The surface that this binder covers on its target, a SWIM-type domain-containing protein from Thermoprotei, is assembled from helices, strands and the loops between them. Leucine, isoleucine and tyrosine side chains make much of it hydrophobic, while charged residues and exposed backbone offer polar partners.

Target sequence: MIDSSKCKELMAGLKLESIRKAVSSVYEKKIVELNPHLSLYVFQGEDEDYLMIPYIYCSCPDYRIRVLAKGEKSYCYHLLALCLAINNNMLIRFELDKDNVIYMILKEIITTGKSHTLRGLRR

Starting binder, a 76-residue minibinder: MKKKKKETEKLKKKLEKLFEEEEPKLKKAKNSPKAKIKYLVLKELKEIYEAMKKVGGLDSEFIENIIEFFKKRFQQ

This is the structural model for those sequences.
């Protein structure tokens, strides 16, 4: 699914500052696995959470502005951070055995931009 | 140039058909948390697709990535 050559492809499209942010985000434990079977992940920011699907989607403003305003295929640093976290086994995982909890987290992110349920799981 | 535009239009129709087929199935299963998750994801992808379509930003690679996601993740 994701390999090191694809992470290098994402890096090639990003400025050095963005690459540094992506690496920093991984070590700061911001990349959360929500549902691996549906390829759903969360970038847990300070004030907002972003839904991510590898190579396809990030709900962050940077990705949405480039896609929605310009129609350009581009990658934000959050998608690079996701690639790095997957390849290096640095994903944050919870025991989310129940789809109801996953649905609640997803709904909160989509409707308000931040999941209080997810933050309640973090310590 | 004509070939790329025709290929992109063919892929647009294919993806739009997938949206049309999947959305009712997910609505019918609305009491299933798994179906609710898939429905929310479908709606987000439709929003991005429609926004890009409106501004003329769709290309075949973007459309193919979404179609492949449906085949590998939703329909299994």
């Amino acid at each position: 699914m994701i390999d090191s050559s694809k992470c290098k492809e994402l890096m090639a499209g990003l400025k050095l500052e963005s690459i540094r942010k992506a690496v920093s985000s991984v070590y700061e434990k911001k990349i959360v696995e929500l549902n691996p079977h549906l390829s759903l992940y969360v970038f847990q920011g300070e004030d907002e959470d972003y839904l991510m699907i590898p190579y396809i989607y990030c709900s962050c403003p940077d990705y949405r502005i480039r896609v929605l305003a310009k129609g350009e295929k581009s990658y934000c640093y959050h998608l690079l951070a996701l690639c790095l976290a997957i390849n290096n086994n640095m994903l944050i995982r919870f025991e989310l055995d129940k789809d109801n909890v996953i649905y609640m987290i997803l709904k909160e992110i989509i409707t308000t931009g931040k999941s209080h349920t997810l933050r309640g799981l973090r310590r | 140039m004509k070939k790329k535009k025709k290929e992109t239009e063919k892929l647009k129709k294919k993806l739009e058909k997938l949206f049309e087929e999947e959305e009712p199935k997910l609505k019918k299963a609305k009491n299933s948390p798994k179906a609710k998750i898939k429905y929310l994801v479908l709606k987000e992808l439709k929003e991005i697709y429609e926004a890009m379509k409106k501004v003329g930003g769709l290309d075949s690679e973007f459309i193919e990535n979404i179609i492949e996601f449906f085949k590998k993740r939703f329909q299994q």

In the starting design, the binder's second helix lies against the target helix that spans D99 to I110 and continues past target Y57, V67 and L68. The binder's third helix covers target I53 and I56 and the stretch from H37 to S39. All structures and binding outcomes here come from computation, not from measurement.

Each step makes one or more changes to the template, meaning the best design so far. A variant replaces the template only if it is a better predicted binder.

## Step 1: G57H+F69E

Binder G57, in a loop, only grazes target G71, while F69, in the third helix, rests against target I53 and I56. Together, G57H+F69E is predicted to diminish binding greatly, and the starting design remains the template. The variant has no reliable modelled placement on the target. Putting a carboxylate against isoleucines is a plausible cause, but losing a flexible loop glycine could also contribute.

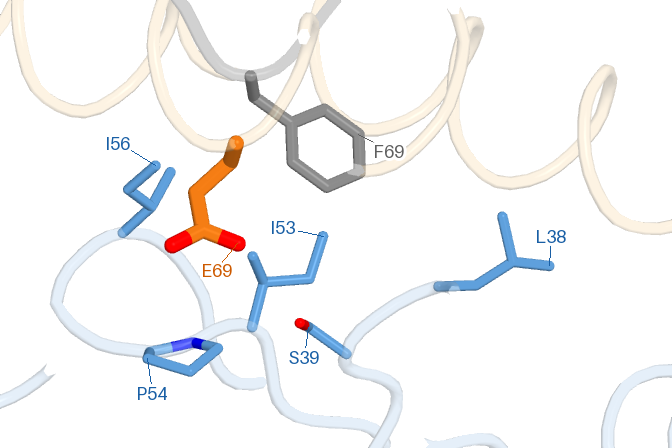
F69E is shown near target L38, I53 and I56, with the old side chain in gray, the new one in orange and target residues in blue. Here and below, any dashes link polar atoms that lie close in one sampled model; the text counts only contacts that most of the models share.

## Step 2: E44V+I66V

In the binder's second helix, E44 hydrogen-bonds to target Y57 and touches target I110. In the third, I66 just reaches target I56. Making both valine leaves predicted binding about the same, so neither change is kept. V44 lies against target Y57, and V66 settles against target I56. These nonpolar contacts may offset the lost hydrogen bond, although the two effects cannot be separated.

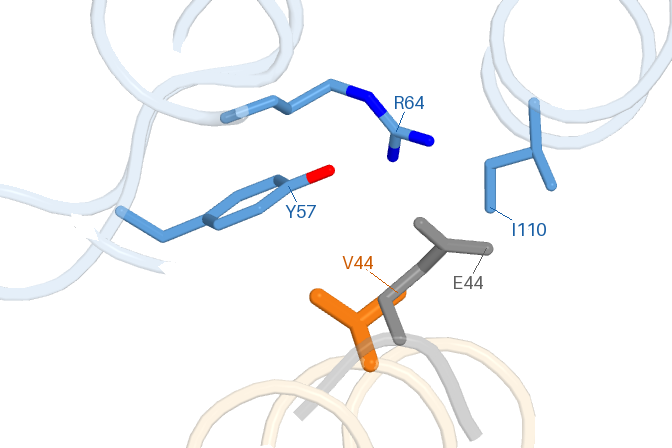
E44V is shown with target Y57, R64 and I110.

## Step 3: M52A

M52A trims a long side chain in the second helix that contacts target V67 and G71. The result is a better predicted binder and becomes the template. A52 itself only brushes target V67 and L68, but binder L45 now meets target Y57, and binder V55 meets target L68. Removing bulk probably lets the helix seat more snugly, so that its other residues gain more than this one gives up.

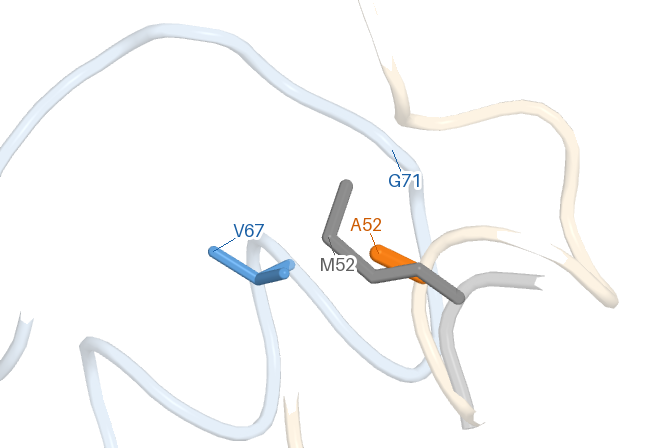
M52A is shown beside target V67 and G71.

## Step 4: R73Q

Binder R73, in the third helix, leans on target L38 and hydrogen-bonds to target S39 and the backbone of target H37. Changing it to glutamine is predicted to diminish binding, and arginine stays. Q73 preserves the contacts with target L38 and S39 but loses the backbone hydrogen bond. Arginine's reach and multiple hydrogen-bond donors seem to suit this part of the target.

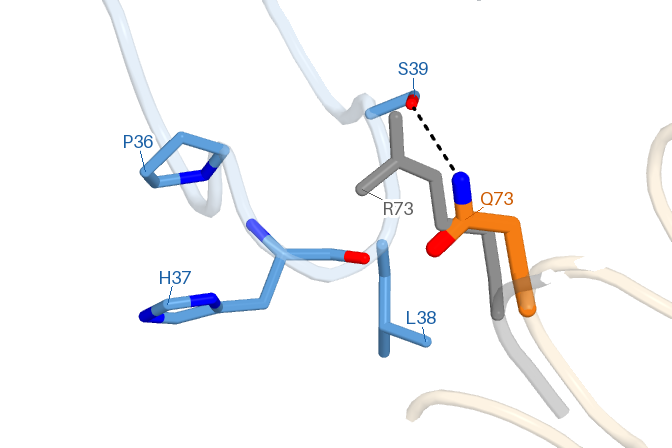
R73Q is shown with target P36, H37, L38 and S39.

## Step 5: L45M

L45M alters a second-helix leucine that sits against target I53 and Y57. This variant is a poorer predicted binder and is set aside. Methionine touches the same residues, so the contacts do not explain the result. One possibility is that its more flexible side chain costs more to hold in place.

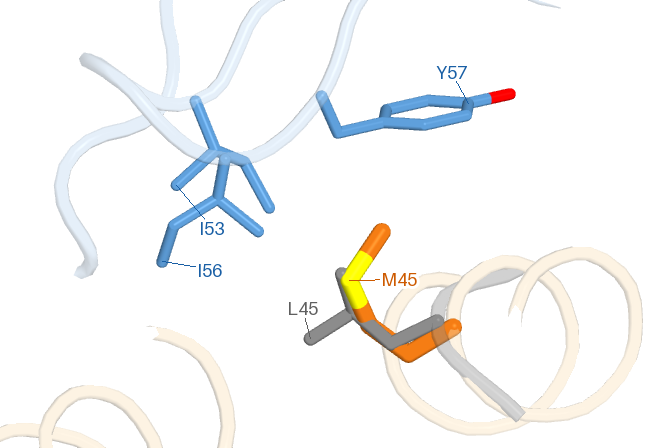
L45M is shown near target I53, I56 and Y57.

## Step 6: E47D

Binder E47, in the second helix, forms a salt bridge with target R64, and E47D shortens it by one methylene group. Predicted binding hardly moves, and the template is retained. D47 makes no lasting contact with the target. The bridge therefore appears to contribute little, as is common when water competes for both charges.

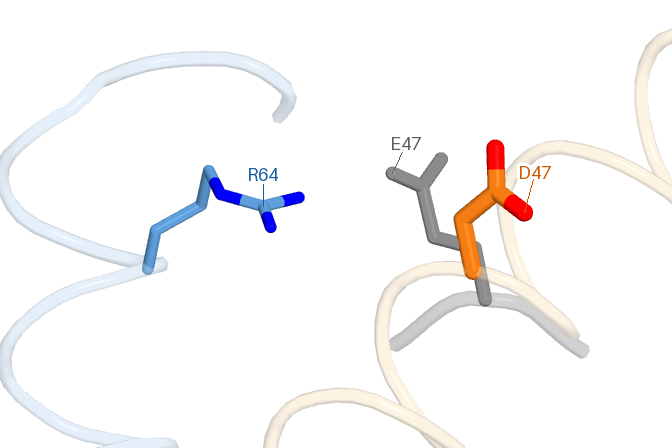
E47D is shown with target R64.

## Step 7: F69I

F69I replaces the binder ring that lies on target I53 and I56 with a smaller, branched hydrophobic group. The variant is a far poorer predicted binder and is dropped. No dependable bound arrangement emerges, so there are no new contacts to examine. Because this change is made alone, it suggests that hydrophobicity is not enough at position 69 and that the ring's size or flat shape matters.

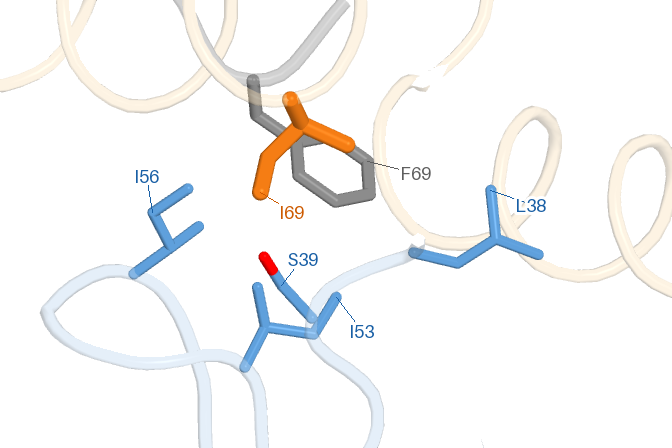
F69I is shown among target L38, S39, I53 and I56.

## Step 8: E44L

In the current template, binder E44 hydrogen-bonds to target Y57, lies against that ring and target I110, and pairs with target R64. Leucine in its place is predicted to diminish binding, so E44 remains.

L44 keeps only a nonpolar contact with target Y57. Binder L40 loses target L106, and binder L45 loses target I53 and Y57. New contacts from binder D59 to target K73 and binder F69 to target L38 apparently do not compensate. Since valine was tolerated alongside I66V, the trouble may be that leucine unsettles its neighbours, beyond simply removing polar bonds.

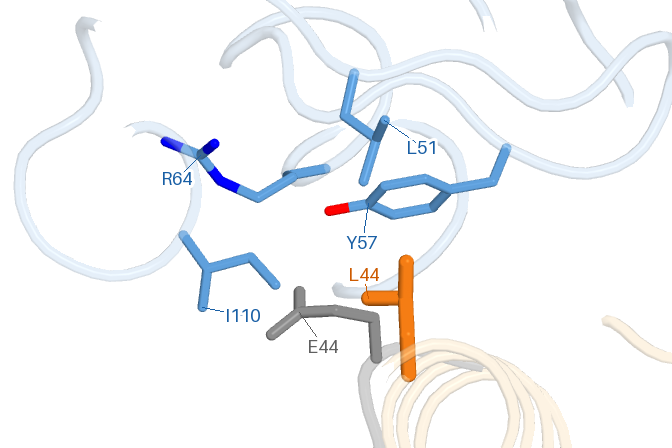
E44L is shown with target L51, Y57, R64 and I110.

## Step 9: K34E+R73E

Both changes reverse a positive charge. Binder K34, in the second helix, touches target D99, and binder R73 engages target H37, L38 and S39. The pair is predicted to diminish binding sharply and is not carried forward.

E34 puts a negative charge close to that of target D99. E73, like the earlier glutamine, holds target L38 and S39 but misses the H37 backbone. Elsewhere, binder I37 gains target L38 and binder I48 loses target V67. Repulsion and the missing hydrogen bond may both contribute, in unknown shares.

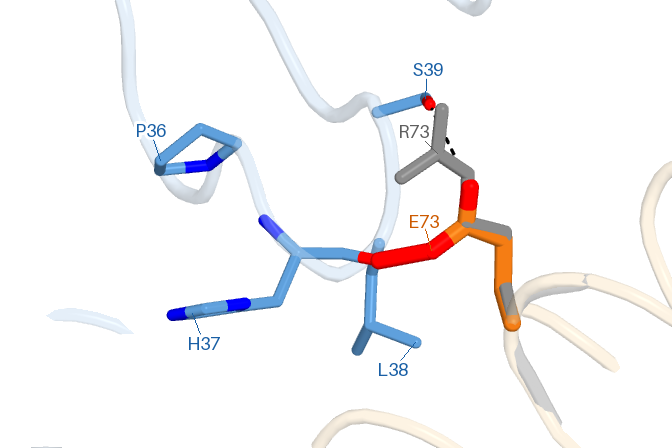
R73E is shown beside target P36, H37, L38 and S39.

## Step 10: P33H

Early in the second helix, binder P33 contacts target D99 and N100. With histidine there, the design is neither a better nor a poorer predicted binder, and proline stays. H33 keeps those partners and adds target Y103, while binder E44 loses its packing against target Y57. The gain and the loss may roughly cancel.

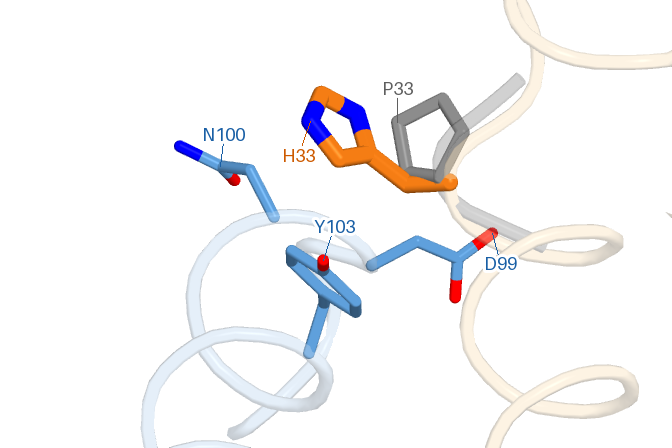
P33H is shown with target D99, N100 and Y103.

## Step 11: I37N

Binder I37, in the second helix, nestles among target D99, I102, Y103 and L106. I37N substitutes a polar side chain of similar size. A much poorer predicted binder results, and the template stands. The variant cannot be placed on the target with confidence. An amide in this largely nonpolar site would probably give up its hydrogen bonds to water without finding good replacements.

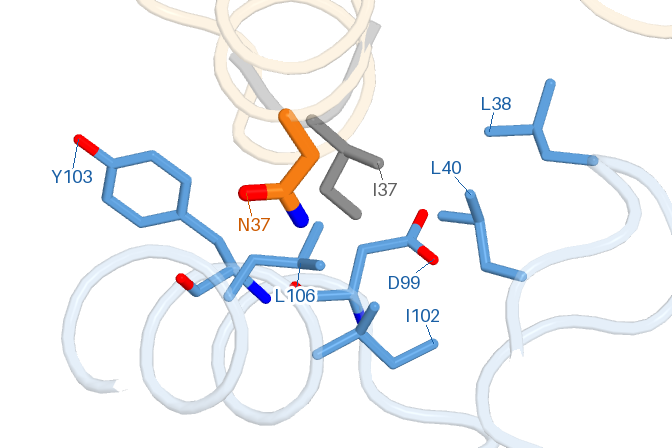
I37N, with the variant laid onto the earlier design's pose, is shown among target L38, L40, D99, I102, Y103 and L106.

## Step 12: K36V

K36V changes a second-helix lysine that lies against target Y103. It is predicted to diminish binding severely and is discarded. V36 still touches the tyrosine, and binder V55 gains target A69, but packing is lost between binder P33 and target N100, binder E44 and target Y57, and binder L45 and target I53. Valine branches at its beta carbon, which helices tend to disfavor, and it lacks the length and charge with which lysine can complement an aromatic ring. Either difference could matter.

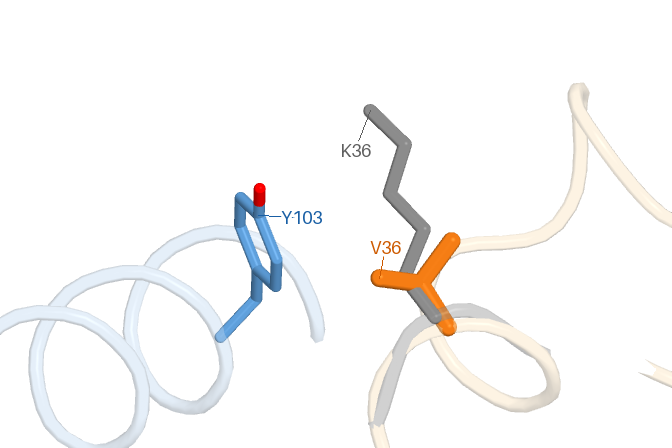
K36V is shown next to target Y103.

## Step 13: D59Y

Binder D59, a loop residue in marginal contact with target K73, becomes tyrosine. Predicted binding is essentially unchanged, so the change is not adopted. Y59 lies against target E72 and K73, while a salt bridge between binder E61 and target K6 disappears. The variant may simply trade one modest surface interaction for another.

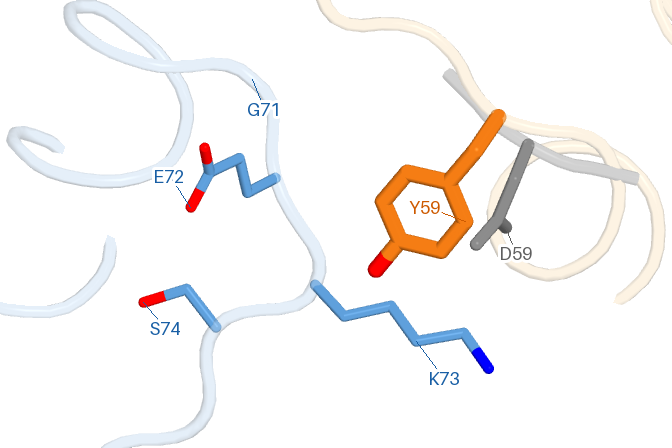
D59Y is shown with target G71, E72, K73 and S74.

## Step 14: F69Y

F69Y adds a hydroxyl group to the binder ring that covers target I53 and I56. This change is predicted to boost binding, and it joins M52A in the template.

Y69 retains the isoleucine contacts, reaches target L38 and hydrogen-bonds to that residue's backbone. Some packing is lost elsewhere, as binder E44, I48 and V55 ease away from target Y57, V67 and L68, respectively. The likely advantage is that tyrosine preserves the ring, which glutamate and isoleucine lack, while supplying a partner for a nearby backbone group.

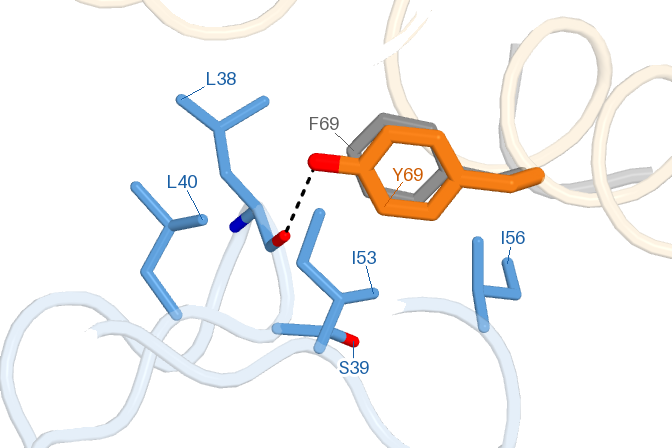
F69Y is shown among target L38, S39, L40, I53 and I56.

## Step 15: K25R

K25R exchanges one positive side chain for another in the binder's first helix, at a position with no persistent target contact. The variant is a comparable predicted binder and does not replace the template. R25 also stays clear of the target, which probably explains the neutral result. Binder I48 regains target V67 and binder D59 forms a salt bridge with target K73, without evident benefit.

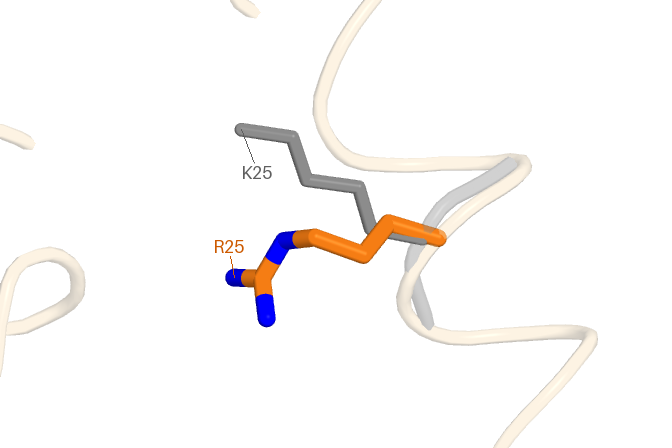
K25R is shown with no target residue close enough to be drawn.

## Step 16: K36I

Binder K36, still resting on target Y103, is now changed to isoleucine. This makes a far poorer predicted binder, and lysine is kept. I36 maintains the tyrosine contact, and binder R73 even gains a hydrogen bond to the backbone of target P36, so the contacts leave the decline unexplained. Isoleucine and valine are both uncharged and beta-branched, which suggests a shared cause without identifying it.

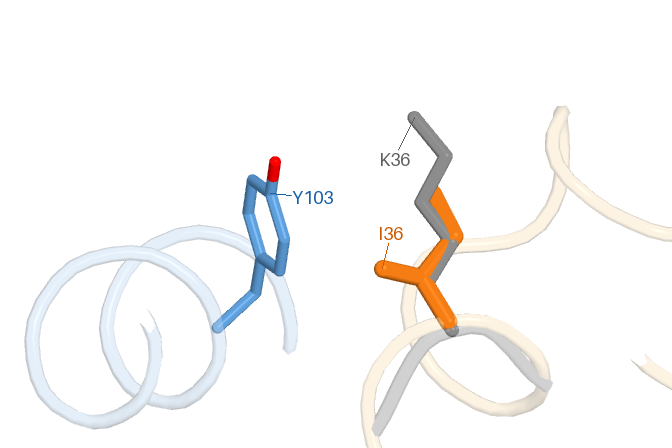
K36I is shown beside target Y103.

## Step 17: G57N+N65E

Binder G57 skims target G71 from its loop, and binder N65, in the third helix, touches target I56. The combination G57N+N65E is predicted to boost binding, and both changes enter the template.

N57 makes only glancing contact with target K70 and G71. E65 stays against target I56 and adds a salt bridge to target K6. Binder E44, I48 and V55 recover their packing against target Y57, V67 and L68, respectively, although I48 loses target L68. The new charge pair is an attractive explanation, but neither change is tested alone, and an effect of N57 on the loop remains possible.

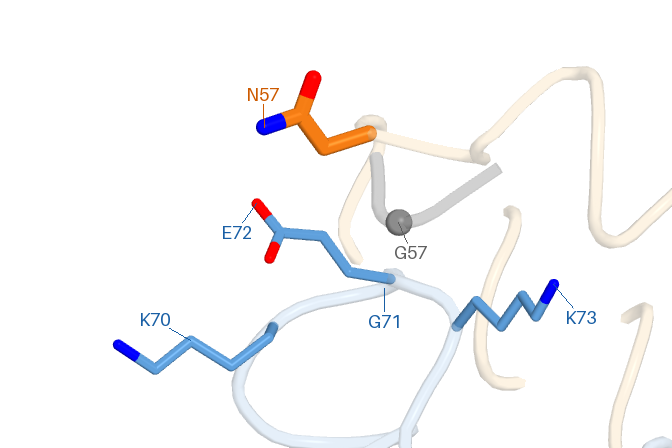
G57N is shown with target K70, G71, E72 and K73.

## The final design and what the target favors

The best design carries M52A+G57N+N65E+F69Y. It is a far better predicted binder than the starting design, and its interface is modelled with confidence.

Final sequence: MKKKKKETEKLKKKLEKLFEEEEPKLKKAKNSPKAKIKYLVLKELKEIYEAAKKVGNLDSEFIEEIIEYFKKRFQQ

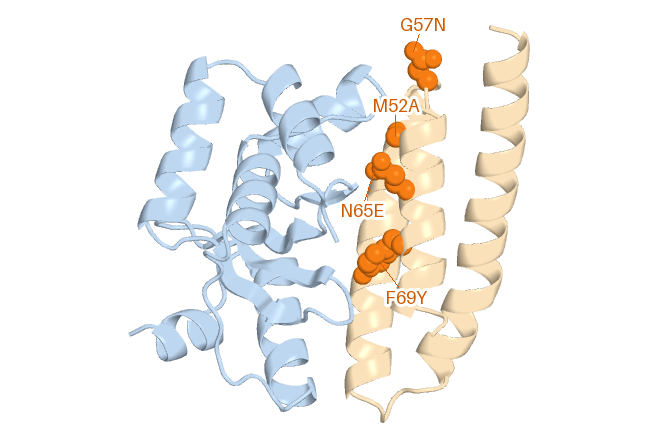
The whole final complex is shown with the target in pale blue, the binder in pale orange and the side chains that differ from the start as orange spheres.

Along the binder's second helix, the predictions favor a hydrophobic face, with isoleucine at 37 against target I102, Y103 and L106, and leucine at 45 against target I53 and Y57. Binder L40, V41 and I48 extend this face, though they are not varied. The predictions also favor lysine at 36 beside target Y103, glutamate over leucine at 44, and a small alanine over methionine at 52.

On the third helix, they favor side chains that both cover hydrophobic surface and reach the target backbone: tyrosine at 69 and arginine at 73. Glutamate at 65, facing target K6, is favored in combination with asparagine at 57. The changes tried at binder positions 25, 33, 47 and 59 make little predicted difference.

The predictions argue against removing the ring at 69, putting a polar residue at 37, using valine or isoleucine at 36, and shortening the side chain at 73. With less certainty, because it is tried only in a pair, they also argue against a negative charge at binder position 34, next to target D99.